Sixteen mutants of a small helical binder against a bacterial nucleotidyltransferase domain

The target is a polymerase nucleotidyl transferase domain-containing protein from an Actinomycetes bacterium, and the binder is a 64-residue minibinder.

Target sequence: MKNKLEELKVERVTIIELAKKHKAFNVAVFGSVARGNENSKSDIDFLVDFELGASLIDQAALRIDLCELLETEIDLISRKALRASDRNILQDAIYI

Starting binder sequence: SMKAIYAAKIEALRQRALGMSYDELSDSLSELRDQIEARVDSLDDRKALMHALQDVYQYWRDNQ

Co-folded model of the target and the binder:
Amino acid sequence: MKNKLEELKVERVTIIELAKKHKAFNVAVFGSVARGNENSKSDIDFLVDFELGASLIDQAALRIDLCELLETEIDLISRKALRASDRNILQDAIYI
Amino acid sequence: SMKAIYAAKIEALRQRALGMSYDELSDSLSELRDQIEARVDSLDDRKALMHALQDVYQYWRDNQ
Repeated sequence: MKNKLEELKVERVTIIELAKKHKAFNVAVFGSVARGNENSKSDIDFLVDFELGASLIDQAALRIDLCELLETEIDLISRKALRASDRNILQDAIYI
Repeated sequence: SMKAIYAAKIEALRQRALGMSYDELSDSLSELRDQIEARVDSLDDRKALMHALQDVYQYWRDNQ
């Protein structure tokens, strides 16, 4: 039985294509999935960059597409929105 | 709390969303995103609020 990180590796190309469709790049995961301590009910936390000119609708549409692809709850955070106090996330992030 | 203030603002937006054009919704969502990013300190709270804000778009889209 695959864990969620292994599922992401299987879907890597599709995840990158969905990100590009919605003006996103540098896709990473963080949180319990990146640390390897998720359970079956854990959300998958994505961290991404957005192109200049992307709107919140681009972010929302990407989250929706990832939820459909991965059949689980997704949280999606723009890397630019991280504060200095959030920087430990960058150390744990695993890039797709 | 700041989380509760913005949760209420998101719910208010949801209540009027179906009467908005795409451009009006996009502007309103972006305005709330910018305020949440600037004023809500907790990452967990920003995640929850961002998810709720994105759900307003899904609600709008699904009812077009």

The structures and effects described here were all computed from a structural model, not measured; they are likely, but remain unverified.

The first mutant carried arginine in place of His51, in the binder's third helix. His51 had hydrogen-bonded to the target's Arg63 and Asp75 and rested against Arg63. The mutant ranked better than the starting design and became the working design. Arg51 formed salt bridges with the target's Asp43, Glu73 and Asp75, though it also sat near the like-charged Arg63. The likely reason is that a full positive charge suits this acidic cluster.

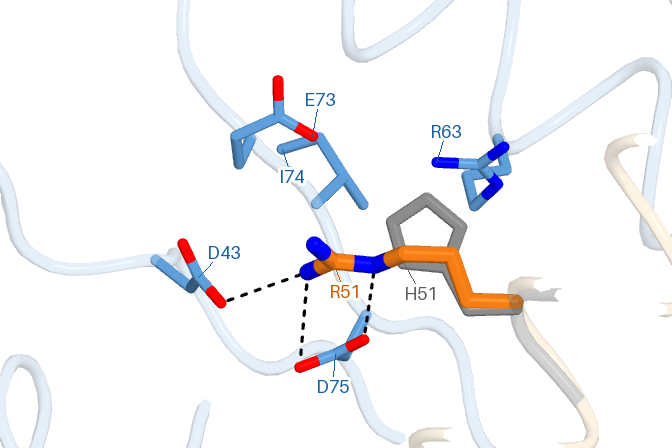
Histidine (gray) to arginine (orange) at binder position 51, with the target's Asp43, Arg63, Glu73, Ile74 and Asp75 in blue. The close-ups each come from a single predicted structure, whose polar contacts are dashed; the text goes by what most predictions agree on, which may be fewer bonds.

The second mutant had alanine in place of Ser26, a helix 2 residue that lay against the target's Ile57. Its predicted affinity was about the same, so the working design stayed as it was. Ala26 still touched Ile57. Serine's hydroxyl made no hydrogen bond to the target, which probably explains why losing it mattered so little.

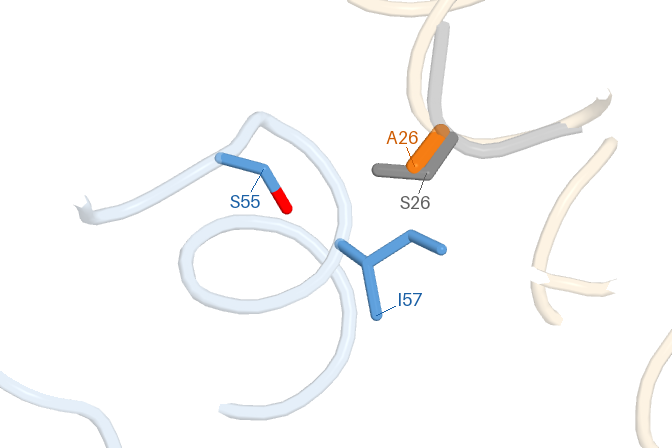
Serine to alanine at binder position 26, beside the target's Ser55 and Ile57.

Next came tyrosine in place of Glu37, near the end of helix 2. The glutamate side chain had packed against the target's Ala81, while its backbone hydrogen-bonded to Arg83. This mutant was predicted to bind more weakly and was not kept. Tyr37 preserved both contacts, so they do not explain the drop; one possibility is that losing a negative charge near Arg83 cost something.

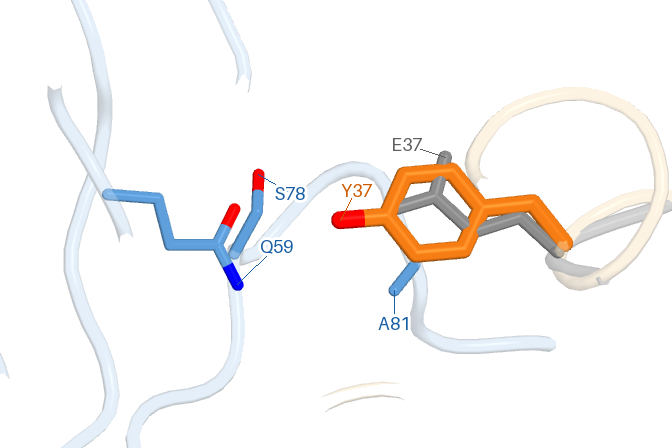
Glutamate to tyrosine at binder position 37, with the target's Gln59, Ser78 and Ala81.

The fourth mutant again put tyrosine in place of Glu37, now together with isoleucine in place of Met50 and lysine in place of Gln58, both in helix 3. Met50 had only grazed the target's Leu56 and Leu76, and Gln58 had packed on Ile64. This combination ranked better, and all three changes entered the working design. Tyr37 now reached Lys80 as well as Ala81, Ile50 still made only light contact, and Lys58 kept its place on Ile64. Elsewhere, the binder's Leu43 gained contact with the target's Leu82 and Asp86, and the Arg46 side chain gained a hydrogen bond to the backbone of Ala81. Since tyrosine alone had ranked worse, the gain depended on at least one of its companions, but the trial does not show which.

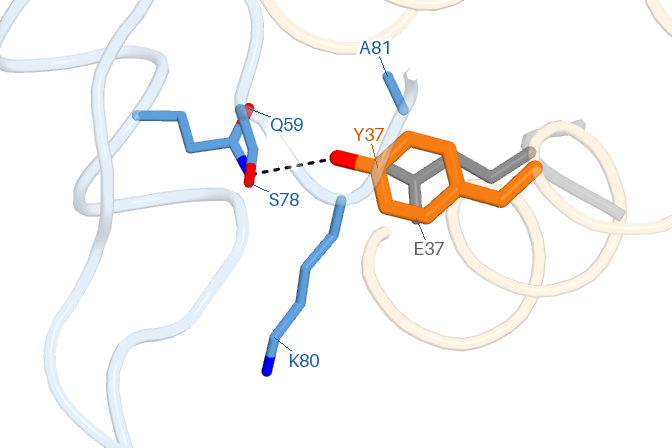
Glutamate to tyrosine at binder position 37 in the triple mutant, with the target's Gln59, Ser78, Lys80 and Ala81.

Another mutant placed tyrosine in place of Asp55, a helix 3 residue that had been salt-bridged to the target's Arg63. The model made it far less likely to bind, and the change was dropped. Tyr55 found no lasting contact with the target. Lys47 and Arg51 picked up new polar contacts, with Asp75 and the backbone of Ile74, but other contacts made by Leu43, Lys47 and Gln54 disappeared. The simplest inference is that Arg63 needs a negative partner, which tyrosine cannot be.

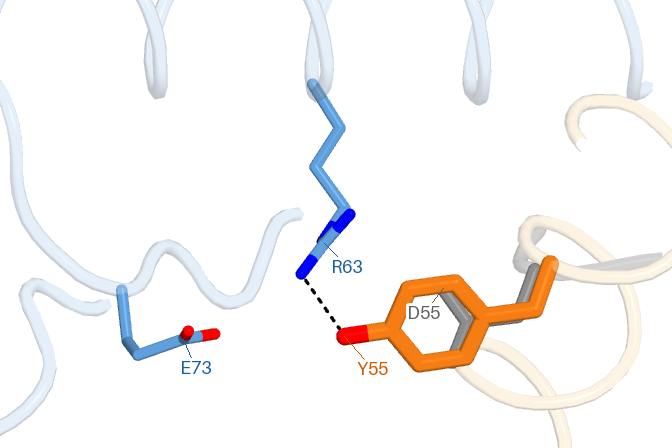
Aspartate to tyrosine at binder position 55, with the target's Arg63 and Glu73.

The sixth mutant had tryptophan in place of Tyr57, whose ring in helix 3 covered the target's Ile57, Ala60 and Ile64. It ranked worse, and tyrosine stayed. Trp57 kept all three contacts and added Ala61, so the contact list does not account for the loss. Perhaps the larger ring system fits less comfortably here.

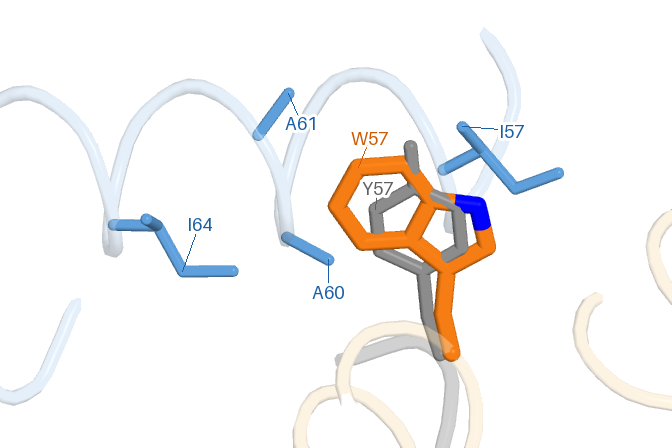
Tyrosine to tryptophan at binder position 57, with the target's Ile57, Ala60, Ala61 and Ile64.

Three changes came together in the next mutant: alanine in place of Ser26, glutamate in place of Ala38 and methionine in place of Lys47. Ser26 touched Ile57; Ala38 gave a backbone hydrogen bond to Arg83; and Lys47, in helix 3, packed on the target's Phe30, Asp75 and Ile77 while salt-bridged to Asp45. Predicted binding was essentially unchanged, and the working design was retained. Ala26 and the backbone at position 38 kept their contacts, whereas Met47 held on to Phe30 and Ile77 but lost the salt bridge. Methionine's greasy side chain probably made up for some of that.

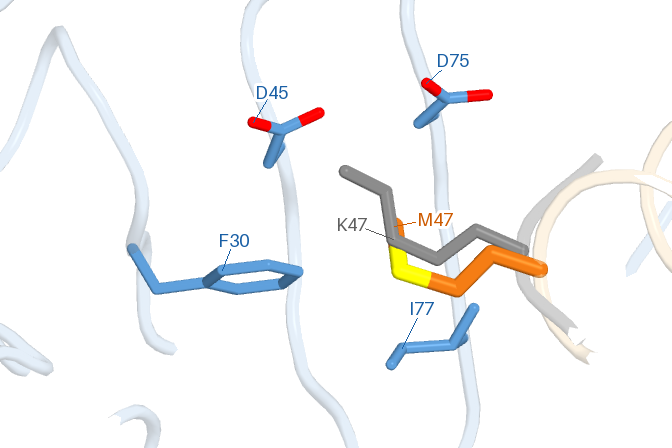
Lysine to methionine at binder position 47 in the triple mutant, with the target's Phe30, Asp45, Asp75 and Ile77.

The eighth mutant had lysine in place of Arg51, the residue salt-bridged to Asp43, Glu73 and Asp75. It was predicted to bind about as well as the working design, which kept its arginine. Lys51 formed the same three salt bridges and also packed on Arg63. Positive charge, rather than arginine in particular, seems to be what matters here.

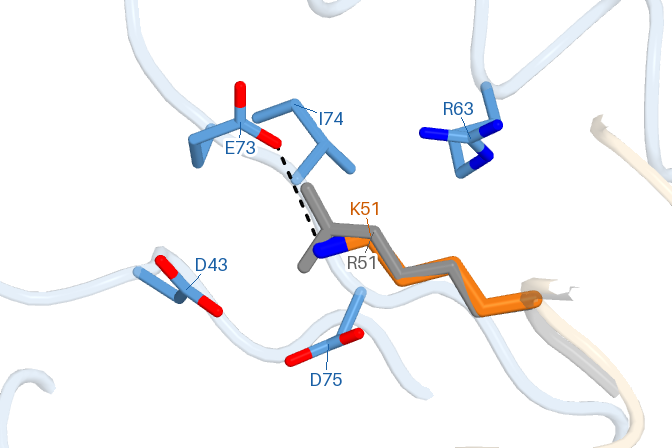
Arginine to lysine at binder position 51, with the target's Asp43, Arg63, Glu73, Ile74 and Asp75.

Then came phenylalanine in place of Tyr37, valine in place of Ile50 and glutamine in place of Arg61. Tyr37 packed on Lys80 and Ala81, Ile50 made light contacts, and Arg61, late in helix 3, lay on Ile64. Together they were predicted to impair binding badly, and none was carried forward. Phe37 lost Lys80, Val50 lost its slight touch on Gln59, and Gln61 only brushed Ile64. Contacts from Ser26, Leu43 and Arg46 also vanished, while Arg51 gained a hydrogen bond to the backbone of Ile74. Smaller or shorter side chains may have loosened the fit, but the blame cannot be divided among the three.

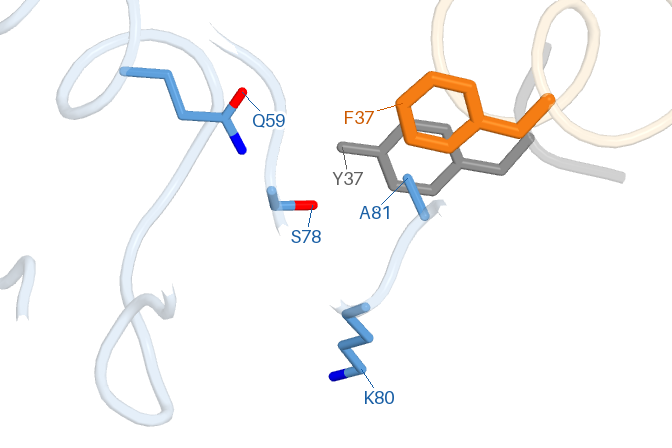
Tyrosine to phenylalanine at binder position 37, with the target's Gln59, Ser78, Lys80 and Ala81.

The tenth mutant combined threonine in place of Ser26, isoleucine in place of Leu43 and alanine in place of Arg51. Leu43, at the start of helix 3, had packed on the target's Leu82, Asp86 and Ile89; Ser26 and Arg51 had their usual contacts. Predicted affinity was far lower, and the working design stood. Thr26 still touched Ile57, but Ile43 kept only Ile89, and Ala51 merely brushed Arg63 and Asp75. Losing the charge at position 51 is a plausible contributor, though the trial does not isolate it.

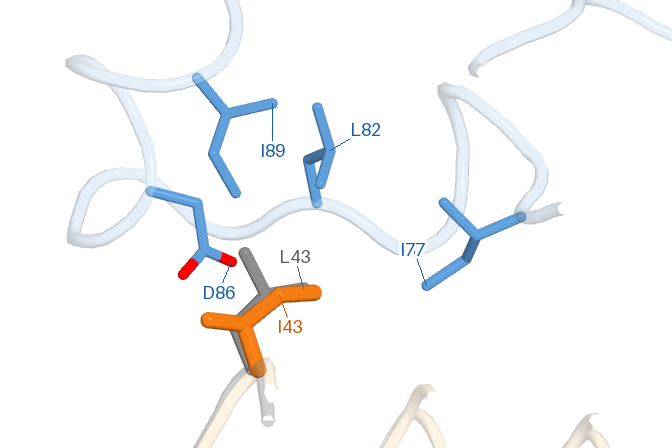
Leucine to isoleucine at binder position 43, with the target's Ile77, Leu82, Asp86 and Ile89.

A single change followed: phenylalanine in place of Leu29, which packed on the target's Leu56 from helix 2. The mutant ranked far worse and was set aside. Phe29 covered Leu56 and reached Ile57 too, but Ser26 lost Ile57 and Lys47 lost Phe30. The bulkier ring probably disturbed its surroundings more than its extra contact helped.

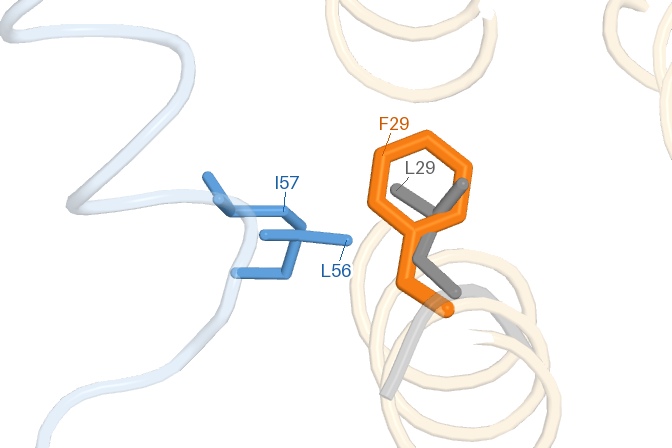
Leucine to phenylalanine at binder position 29, with the target's Leu56 and Ile57.

The twelfth mutant tested methionine in place of Lys47 by itself, removing the salt bridge to Asp45. By the model it was about as likely to bind, and lysine remained. Met47 still packed on Phe30, Asp75 and Ile77, which suggests that nonpolar contact can stand in for the charge pair.

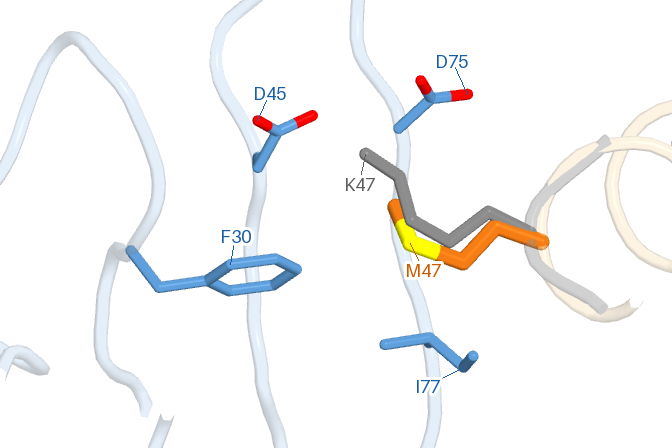
Lysine to methionine at binder position 47, alone, with the target's Phe30, Asp45, Asp75 and Ile77.

The next mutant had asparagine in place of Leu29, serine in place of Ala38 and arginine in place of Gln54. Leu29 packed on Leu56, and Ala38 offered its backbone to Arg83. Gln54, in helix 3, packed on Ala60 and hydrogen-bonded to Arg63 and to the backbone of Leu76. The trio was predicted to bind much more weakly and was rejected. Asn29 and Ser38 had no lasting contact with the target. Arg54 paired with Glu73 and packed on Arg63 and Ile64, but brought like charge close to Arg63. A polar residue facing Leu56 is a likely weakness, although the three effects cannot be separated.

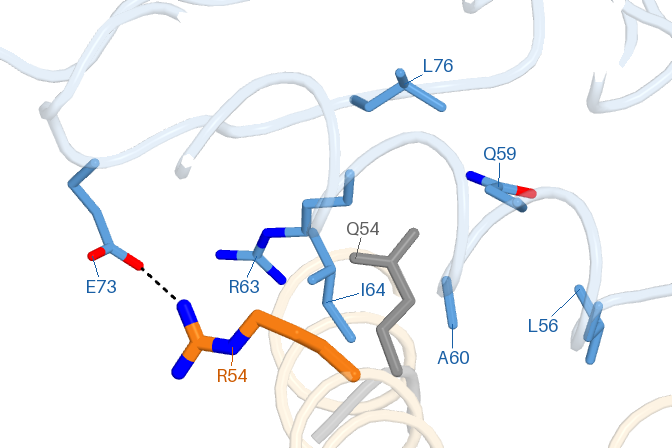
Glutamine to arginine at binder position 54, with the target's Leu56, Gln59, Ala60, Arg63, Ile64, Glu73 and Leu76.

In the fourteenth mutant, valine took the place of Lys58, which packed on Ile64. It ranked worse, so lysine stayed. Val58 still packed on Ile64, but Lys47 lost Phe30 and Ile77, and Gln54 lost its bond to the backbone of Leu76. Why a change at position 58 should disturb those residues is not clear from the contacts.

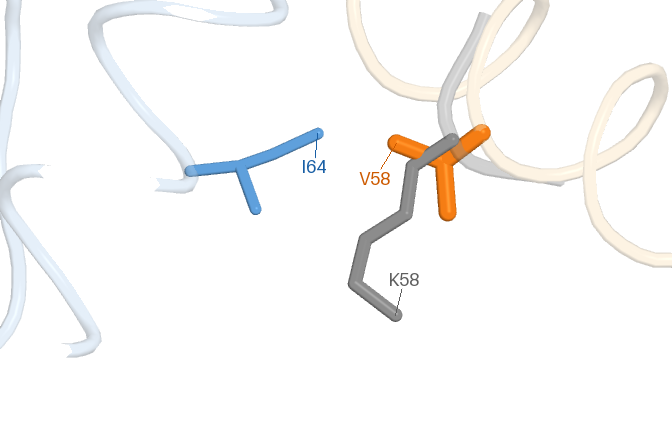
Lysine to valine at binder position 58, with the target's Ile64.

Another triple mutant had phenylalanine in place of Leu29, methionine in place of Lys47 and tyrosine in place of Arg51, altering the contacts with Leu56, Asp45 and the acidic cluster. Binding was predicted to be far weaker, and the working design did not change. Phe29 again touched Leu56 and Ile57, Met47 kept Asp75 and Ile77, and Tyr51 packed on Arg63 and Asp75 with hydrogen bonds to Asp75 and the backbone of Leu76. Phenylalanine at position 29 had been just as damaging alone, so it probably accounts for much of the loss; the cost of Tyr51 remains unknown.

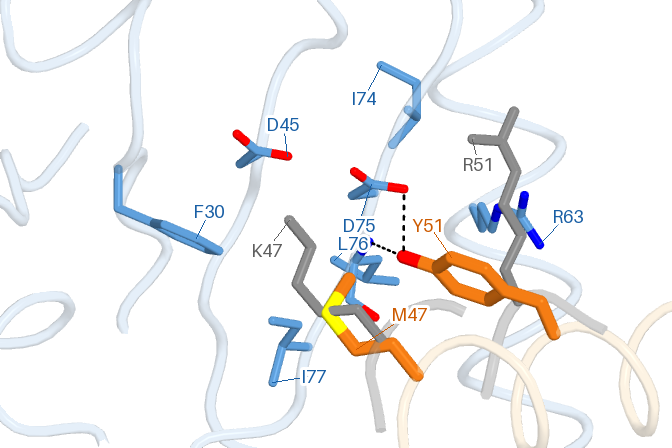
Arginine to tyrosine at binder position 51 and lysine to methionine at 47, with the target's Phe30, Asp45, Arg63, Ile74, Asp75, Leu76 and Ile77.

The last mutant carried histidine in place of Asp41, glutamine in place of Arg46 and lysine in place of Arg61. Asp41, in the loop between helices 2 and 3, was salt-bridged to the target's Arg83. Arg46 paired with Asp86, packed on Arg83 and hydrogen-bonded to the backbone of Ala81, and Arg61 lay on Ile64. The mutant ranked worse, and its changes were discarded. His41 only packed on Arg83, Gln46 scarcely met Ala81 and Arg83, and Lys61 lost the target. Losing two salt bridges is a reasonable explanation, but the shares are unknown.

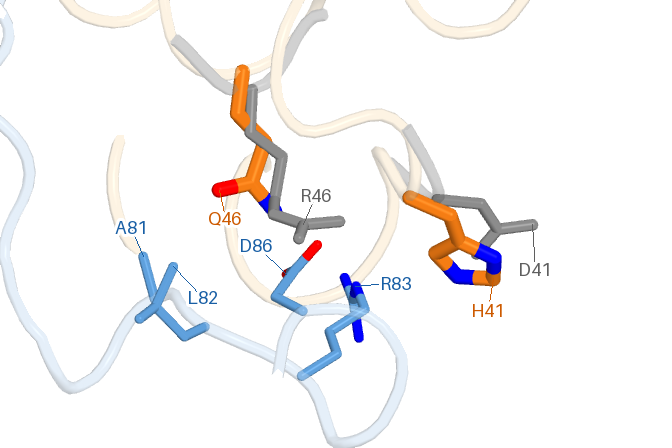
Arginine to glutamine at binder position 46 and aspartate to histidine at 41, with the target's Ala81, Leu82, Arg83 and Asp86.

The best design overall was therefore the fourth mutant, which combines Arg51 with Tyr37, Ile50 and Lys58. It is predicted to bind far more tightly than the starting design.

Final binder sequence: SMKAIYAAKIEALRQRALGMSYDELSDSLSELRDQIYARVDSLDDRKALIRALQDVYKYWRDNQ

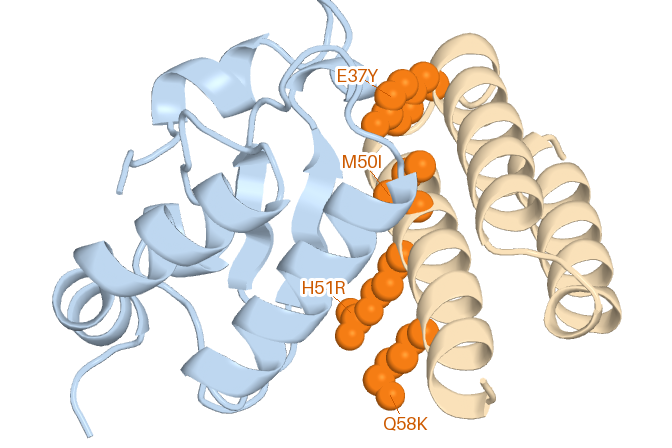
The whole final complex, target pale blue and binder pale orange, with the side chains that differ from the start as orange spheres.

For this target, the predictions favor a binder that matches charge around a nonpolar center. Position 51 wants a positive side chain facing Asp43, Glu73 and Asp75; arginine and lysine did equally well, and arginine beat histidine. Position 55 wants aspartate opposite Arg63. In the center, leucine at 29 and tyrosine at 57 are favored against Leu56, Ile57, Ala60 and Ile64, and larger aromatic rings at either place are best avoided. Position 58 favors lysine over valine, while position 47 accepts lysine or methionine, and position 26 serine or alanine.

Other lessons are less certain. Tyrosine at 37 hurt alone but belongs to the best design, so its value seems to depend on its neighbors. Leu43, Gln54 and Arg61, and the charged pair Asp41 and Arg46 near Arg83 and Asp86, were replaced only in groups that ranked worse or far worse; keeping them is the cautious choice, not a proven need.